The target is the RQC P-site tRNA stabilizing factor from Eubacteriales.

Target sequence: MRLDRWLKVSRLIRRRPIATNMCWGGRVKLNDVPAKPSAQVKVGDVIEVNYGRRLLRVQVEMVQESMPPQLAPMMYKVLYEHREPEPLEFYD

Starting nanobody, numbered sequentially along the chain: QVQLVESGGGLVQPGRSLRLSCAASGYSKRIILMAWYRQAPGKQRELVASILSSGRSEYADSVKGRFTISRDNGKNTVYLQMNSLKPEDTAVYYCNVDNTPYWGQGTQVTVSS

Folding the sequences together gives this model.
Amino acid sequence: MRLDRWLKVSRLIRRRPIATNMCWGGRVKLNDVPAKPSAQVKVGDVIEVNYGRRLLRVQVEMVQESMPPQLAPMMYKVLYEHREPEPLEFYD
Amino acid sequence: QVQLVESGGGLVQPGRSLRLSCAASGYSKRIILMAWYRQAPGKQRELVASILSSGRSEYADSVKGRFTISRDNGKNTVYLQMNSLKPEDTAVYYCNVDNTPYWGQGTQVTVSS
């Protein structure tokens, strides 16, 4: 399954075009390598998503063409999550 | 080709317990996700509980603390332990594997005094 589709079906990235753009933008890694949206995803792969102020690292548990919202979180195991606190206006 | 056989349903009084079983056969891949659904007359089928092959499980809010899902990976069998049963748990219970469109006949659970 394509990486951008898997990101949408798992609901880690809500919309397919956003997932595609984040892959081309270098914000998504597959097994620690920046990946094209067409990269193939399999069970056991490690996917890292950089949302900007949030970094999420997951291991793929399932690859399915569709999943209801209640089951989508079962498609992955969270390995690591980091959120940056709001900045204190200290740049410039 | 995939066959799902639910069993263990029955008529019980409120506050009692039942244990459901579901055996899956004819599925050539390793089953990763097993789930229990229920459907009351005139209502849509709803998710009750789900479990991964790793043992990680999730529950609908209405059954948390009362129901326990478990599985035997060697037998492709999923269980639902239903404690403290209420009349609103009355439904036909179905299992599902890997979110496939295959369904068994279900097993009737009726909770009534």
């Amino acid at each position: 399954m394509r990486l951008d589709r898997w990101l949408k079906v798992s609901r880690l990235i809500r919309r397919r075009p956003i997932a595609t753009n984040m892959c081309w933008g270098g914000r998504v890694k597959l097994n620690d390598v920046p990946a094209k949206p067409s990269a193939q995803v399999k069970v056991g792969d490690v996917i890292e998503v950089n949302y900007g102020r949030r970094l999420l690292r997951v291991q793929v548990e399932m690859v399915q063409e569709s999943m209801p919202p209640q089951l989508a979180p079962m498609m992955y195991k969270v390995l690591y999550e980091h959120r940056e606190p709001e900045p204190l206006e200290f740049y410039d | 080709q995939v066959q799902l056989v639910e069993s263990g349903g029955g008529l019980v009084q409120p506050g009692r317990s039942l244990r459901l079983s579901c055996a899956a056969s004819g599925y050539s891949k390793r089953i990763i996700l097993m789930a229990w659904y229920r459907q009351a007359p005139g209502k849509q089928r709803e998710l009750v509980a789900s479990i991964l092959s790793s043992g990680r499980s999730e529950y609908a809010d209405s059954v948390k603390g009362r129901f326990t899902i478990s599985r035997d990976n060697g037998k492709n069998t999923v269980y639902l332990q239903m404690n403290s049963l209420k009349p609103e748990d009355t439904a036909v219970y179905y299992c599902n594997v890997d979110n496939t469109p295959y369904w068994g006949q279900g097993t009737q659970v009726t909770v009534s005094s």

Every structure and every effect on binding described here is a computed prediction rather than a measurement.

## Variant 1: L33T

Each variant is built on and compared with the reference, the best design so far, which is initially the starting nanobody. L33T replaces the binder's Leu33, a CDR1 residue that rests against target Met62, Leu71 and Met74.

With L33T, the binder is expected to bind far less tightly. No reliable bound structure emerges, so Thr33 has no contacts to assign. Threonine is shorter and more polar than leucine, and probably covers these three hydrophobic side chains poorly.

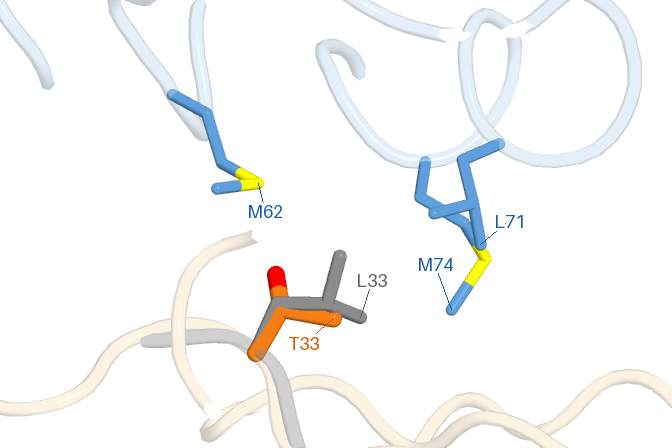
L33T overlaid on the reference pose, with the old side chain in gray, the new one in orange, and target Met62, Leu71 and Met74 in blue. Each close-up shows one of several predicted models, with close polar atoms joined by dashes; the text follows the consensus of the predictions, so the two can differ.

## Variant 2: L33R and L52Q

L33R changes the same leucine, while L52Q replaces a CDR2 leucine that lies against target Glu61 and Met74.

Judged against the reference, this variant's predicted hold on the target is much looser, and its placement is uncertain. Both mutations bring polar groups to a largely hydrophobic surface, where shedding water is likely to be costly. Their separate effects are unknown.

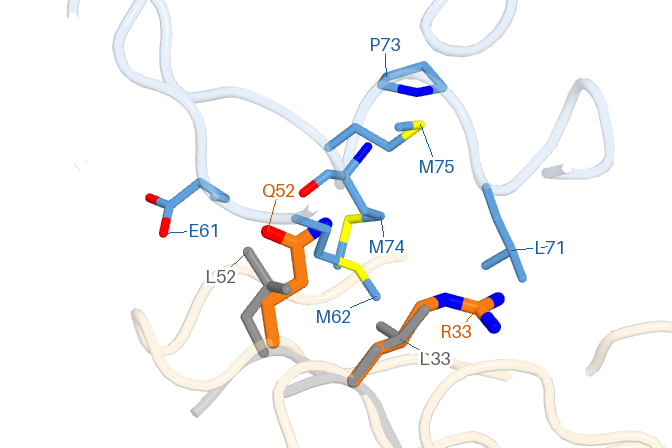
L33R and L52Q overlaid on the reference pose, near target Glu61, Met62, Leu71 and Met74.

## Variant 3: S50N and L52F

Both mutations fall in CDR2. The binder's Ser50 only grazes target Leu71 and Met74, whereas its Leu52 sits against target Glu61 and Met74.

When S50N and L52F are modelled, the complex is strongly destabilized and has no well-defined arrangement. Both side chains grow, so crowding around target Met74 is a plausible cause.

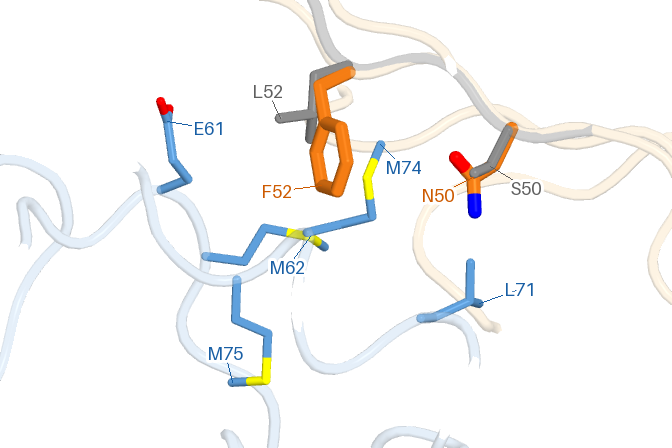
S50N and L52F overlaid on the reference pose, near target Glu61, Met62, Leu71 and Met74.

## Variant 4: L33F

L33F puts an aromatic ring where the binder's Leu33 meets target Met62, Leu71 and Met74.

The variant shows greatly reduced predicted binding, and the ring's contacts cannot be established. Phenylalanine keeps the position nonpolar, so hydrophobicity alone seems insufficient. The site probably also selects for leucine's size and shape.

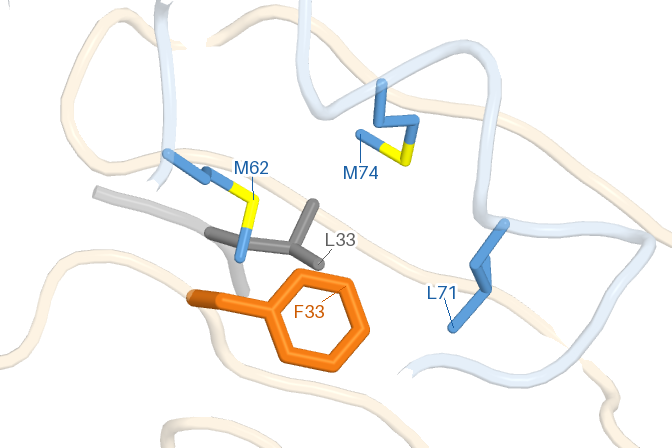
L33F beside target Met62, Leu71 and Met74.

## Variant 5: L33G and N99H

L33G removes the side chain facing target Met62, Leu71 and Met74. In CDR3, N99H replaces an asparagine that hydrogen-bonds to the target backbone at Ser66 and leans on target Met67.

Modelled in complex with the target, this variant appears to be a much weaker binder, with no dependable pose. An empty space where Leu33 sat could explain this, although His99 may contribute.

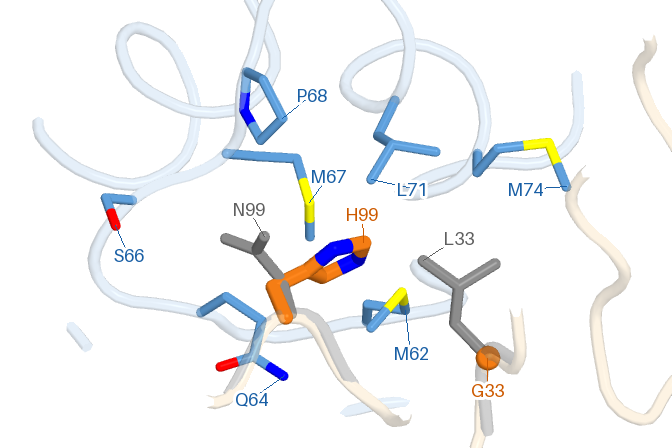
L33G and N99H overlaid on the reference pose, near target Met62, Ser66, Met67, Leu71 and Met74.

## Variant 6: I32M and D98E

I32M alters a CDR1 isoleucine that touches target Met62. D98E lengthens a CDR3 aspartate whose backbone hydrogen-bonds to target Gln64.

With these mutations, the binder is expected to bind less tightly. Both new residues keep the old contacts, but the binder's Asn99 leaves target Ser66 and Met67 for target Pro68. A shift in CDR3 may underlie the loss, though neither mutation can be singled out.

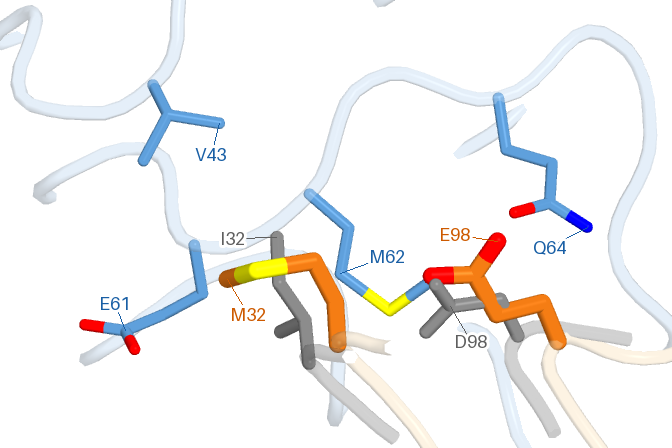
I32M and D98E with target Val43, Glu61, Met62 and Gln64.

## Variant 7: I51F, R56Q and N99M

In CDR2, I51F changes a residue that just brushes target Met74. R56Q replaces an arginine that lies along that methionine and hydrogen-bonds to the target backbone at Pro73 and Tyr76. N99M replaces the CDR3 partner of target Ser66 and Met67.

Compared with the reference, the modelled grip is far looser, and the new contacts are unresolved. Glutamine lacks arginine's reach and has fewer hydrogen-bond donors, which offers one explanation, but the other two mutations could also matter.

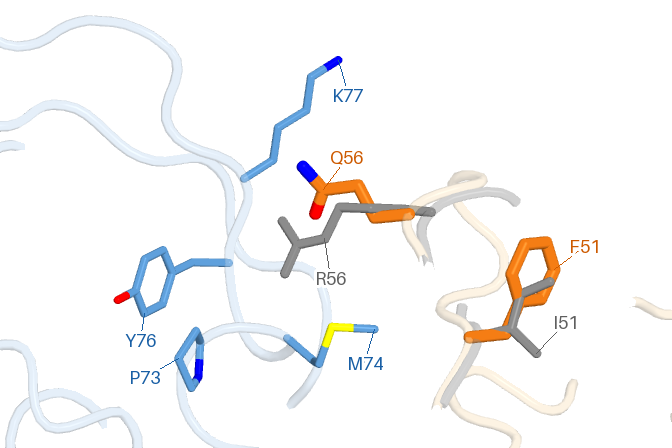
I51F and R56Q overlaid on the reference pose, near target Pro73, Met74, Tyr76 and Lys77.

## Variant 8: S50N

S50N now appears alone, enlarging the CDR2 serine at the edge of target Leu71 and Met74.

When S50N is modelled, the complex is destabilized, and the binder's position is unclear. There may be room here for only a small side chain. The loss is smaller than in variant 3, suggesting that L52F adds its own penalty there.

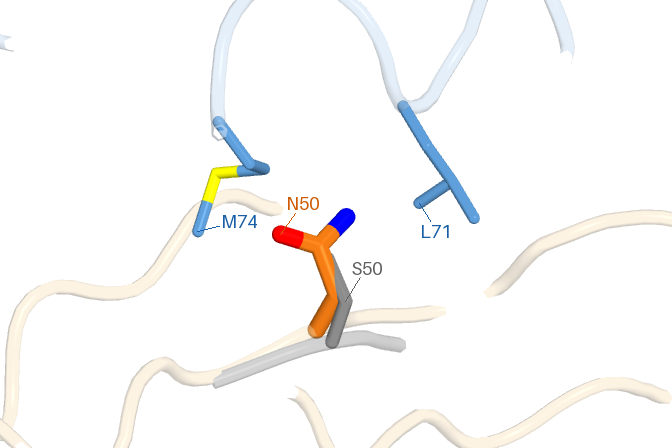
S50N beside target Leu71 and Met74.

## Variant 9: R56I

R56I changes only the binder's Arg56, which touches target Met74 and bonds to the target backbone at Pro73 and Tyr76.

The variant shows sharply reduced binding in the prediction, without a trustworthy bound geometry. An isoleucine side chain offers hydrophobic surface but no hydrogen bonds, so arginine's long reach and guanidinium group probably help anchor CDR2.

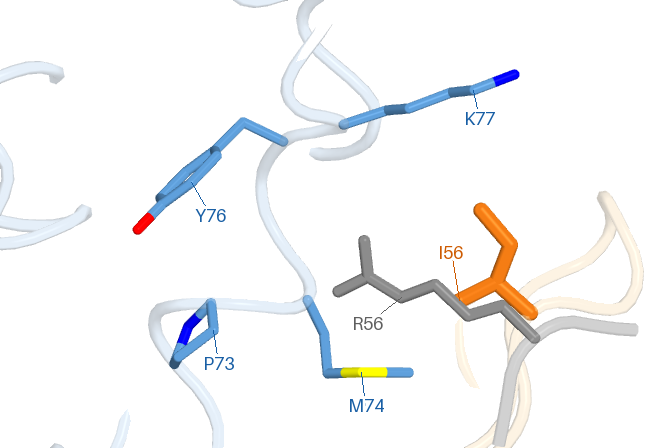
R56I with target Pro73, Met74, Tyr76 and Lys77.

## Variant 10: L33N, S54T and R56Q

L33N replaces the leucine facing target Met62, Leu71 and Met74, and R56Q the arginine facing target Pro73, Met74 and Tyr76. S54T alters a CDR2 serine with no consistent target contact.

In the modelled complex, this variant seems a far weaker binder and cannot be placed reliably. It probably gives up hydrophobic packing and backbone hydrogen bonds together, at two positions already shown to be sensitive.

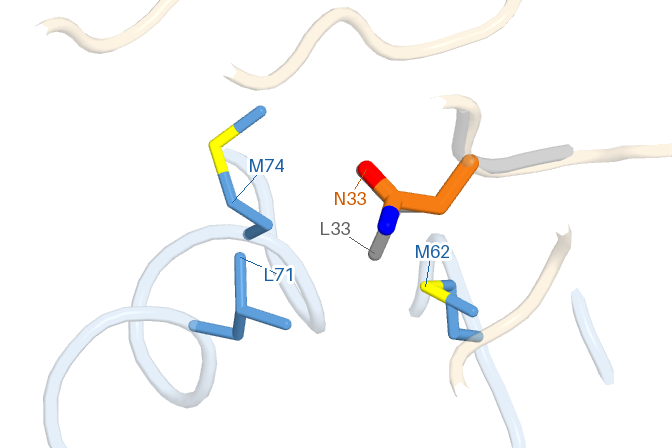
L33N overlaid on the reference pose, near target Met62, Leu71 and Met74.

## Variant 11: L52I and E58M

L52I moves the branch point of the CDR2 side chain touching target Glu61 and Met74. E58M replaces a CDR2 glutamate that also lies against target Met74.

With L52I and E58M, the binder is expected to bind more tightly, and this variant becomes the reference. Ile52 keeps both partners, while Met58 touches target Pro73 as well as Met74. Elsewhere, the binder's Leu33 reaches target Met67, and target Glu61 gains a hydrogen bond from binder Ser54 and a salt bridge with binder Arg56.

Methionine plausibly suits this nonpolar spot better than a carboxylate, and isoleucine may help the loop settle near target Glu61. The gain belongs to the pair, since neither is tested alone.

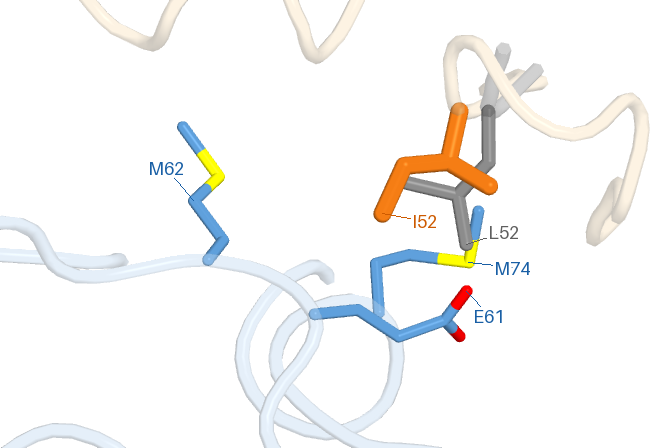
L52I with target Glu61, Met62 and Met74.

## Variant 12: S57T

S57T adds a methyl group to a CDR2 serine in marginal contact with target Met74.

Judged against the new reference, the predicted hold is neither appreciably firmer nor looser. Thr57 is just as peripheral, so the methyl probably finds little to bury. The reference keeps Ser57.

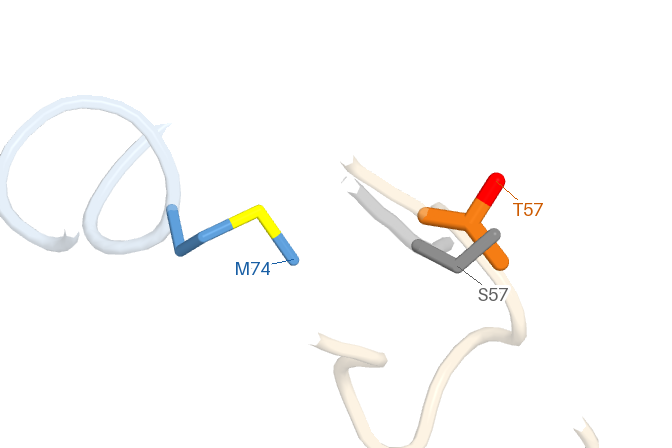
S57T beside target Met74.

## Variant 13: R56F and N99A

R56F replaces the arginine that now pairs with target Glu61, lies on Met74 and bonds to the target backbone at Pro73, Met74 and Tyr76. N99A shortens the CDR3 asparagine, which in this reference touches target Met67 and Pro68.

Modelling these mutations greatly destabilizes the complex. Phe56 retains only the packing against target Met74, Ala99 touches only target Met67, and binder Ser54 loses its bond to target Glu61. The missing polar network is the likeliest cause, in line with R56I, though N99A is not isolated.

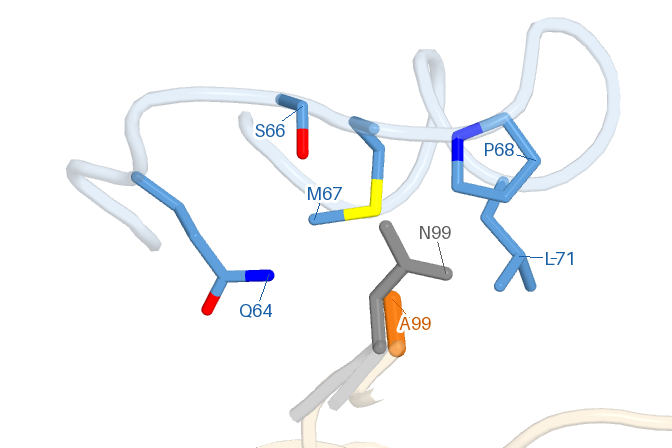
N99A with target Gln64, Ser66, Met67, Pro68 and Leu71.

## Variant 14: I32Y

I32Y places an aromatic side chain in CDR1, where the binder's Ile32 touches target Met62.

The variant shows improved predicted binding and becomes the reference. Tyr32 keeps the contact with target Met62 and extends to target Val43, although binder Met58 loses touch with target Pro73. The ring probably helps by covering hydrophobic surface beyond isoleucine's reach.

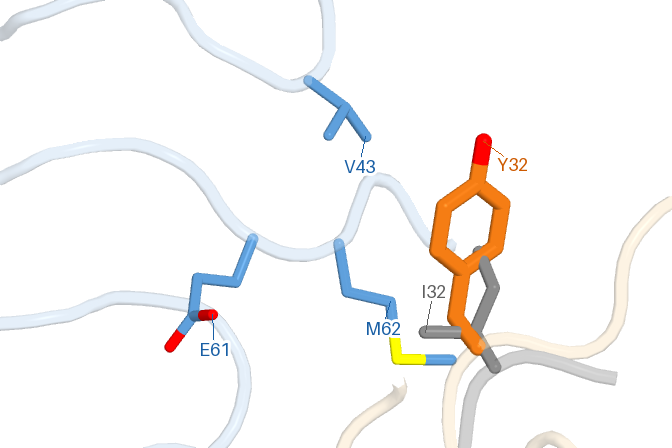
I32Y with target Val43, Glu61 and Met62.

## Variant 15: S50L and R56W

S50L enlarges the serine that skims target Leu71 and Met74. R56W replaces the arginine linking CDR2 to target Glu61, Pro73, Met74 and Tyr76.

Modelled with the target, this variant looks like a much weaker binder, and no clear binding mode emerges. Tryptophan cannot form arginine's salt bridge, and leucine may crowd position 50, as asparagine seems to. Either or both could be responsible.

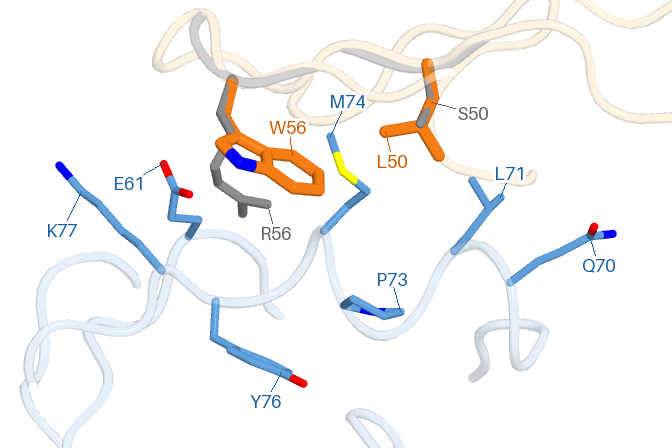
S50L and R56W overlaid on the reference pose, near target Glu61, Leu71, Pro73, Met74 and Tyr76.

## Variant 16: K29E, S53L and N99G

K29E in CDR1 and S53L in CDR2 change residues with no persistent target contact. N99G removes the CDR3 side chain resting on target Met67 and Pro68.

With these three mutations, the binder is expected to bind more tightly, and all three enter the reference. Glu29 and Leu53 still make no lasting contact, Gly99 only grazes target Met67, Pro68 and Leu71, and binder Arg56 loses its bond to target Pro73. The contacts do not explain the gain. Glycine might relieve strain in CDR3, but that is conjecture.

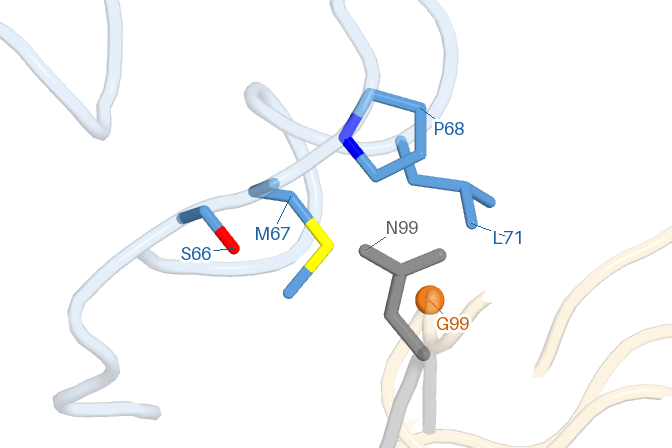
N99G with target Ser66, Met67, Pro68 and Leu71.

## Variant 17: Y32K, S54T and D98N

Y32K replaces the ring spanning target Val43 and Met62, and S54T the serine bonded to target Glu61. D98N neutralizes the aspartate that now touches target Met62 while its backbone bonds to target Gln64.

Against the reference, the computed hold is looser. Lys32 keeps target Met62 but loses Val43, and Thr54 only brushes target Glu61. Asn98 preserves the backbone bond but leaves target Met62. Each site gives up an interaction, so the penalty may be shared.

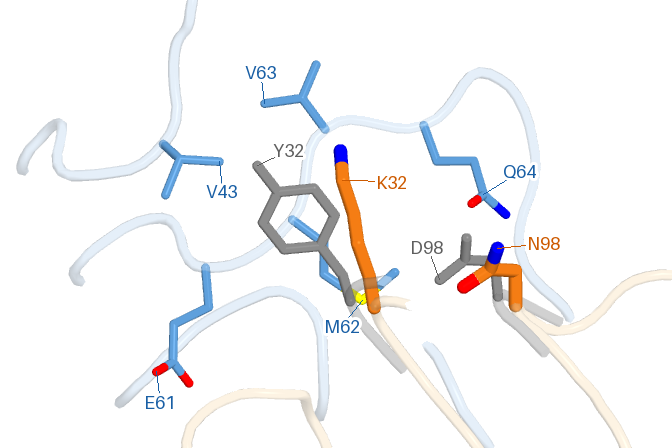
Y32K and D98N with target Val43, Glu61, Met62 and Gln64.

## Variant 18: I52V and R56Y

I52V trims the CDR2 isoleucine now touching target Glu61, Met62 and Met74. R56Y replaces the arginine that pairs with target Glu61, rests on Met74 and bonds to the target backbone at Met74 and Tyr76.

When both are modelled, the complex is strongly destabilized. Val52 no longer reaches target Met62, and Tyr56 keeps only the packing against target Met74. Losing arginine's polar contacts probably dominates, as every variant lacking it fares much worse, though the shorter valine may add to the cost.

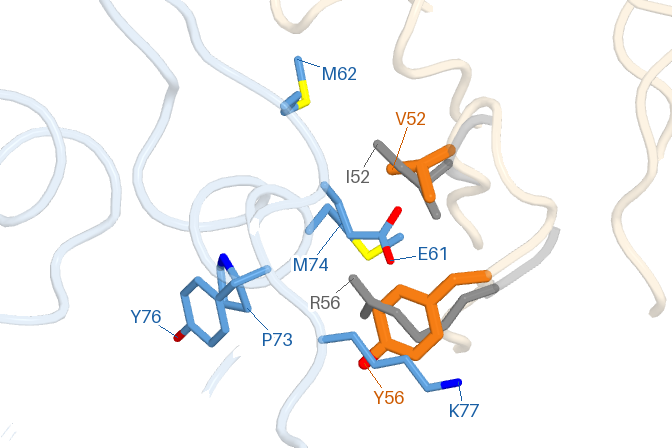
I52V and R56Y with target Glu61, Met62, Met74 and Tyr76.

## What the predictions favor

The best design is variant 16, which carries K29E, I32Y, L52I, S53L, E58M and N99G. It is predicted to bind far better than the starting nanobody, and its interface is modelled with confidence.

Final sequence: QVQLVESGGGLVQPGRSLRLSCAASGYSERIYLMAWYRQAPGKQRELVASIILSGRSMYADSVKGRFTISRDNGKNTVYLQMNSLKPEDTAVYYCNVDGTPYWGQGTQVTVSS

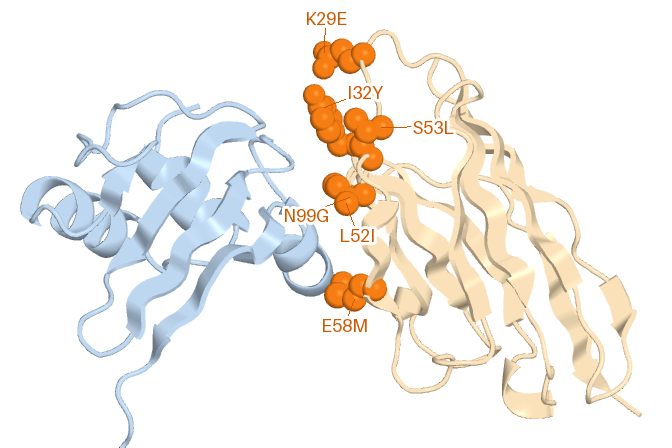
The whole final complex, with the target in pale blue, the binder in pale orange and the side chains that differ from the start as orange spheres.

The predictions favor a binder that covers the target's hydrophobic patch of Met62, Met67, Leu71 and Met74 with closely fitting side chains. Leucine at binder position 33 touches all four. Around it, they favor tyrosine at position 32, reaching target Val43, and the nonpolar pair Ile52 and Met58 against target Met74. Framework Leu47 meets target Gln70 and Leu71, but alternatives there are untested.

The favored polar anchor is the binder's Arg56, which combines a salt bridge to target Glu61 with hydrogen bonds to the target backbone. Binder Ser54 also bonds to target Glu61, and binder Asp98 touches target Met62 while its backbone bonds to target Gln64. Position 99 can do without a side chain, at least alongside K29E and S53L.

The predictions argue against polar, tiny or aromatic replacements for the binder's Leu33, against enlarging Ser50, and against trading Arg56 for an uncharged side chain, even one that still covers target Met74.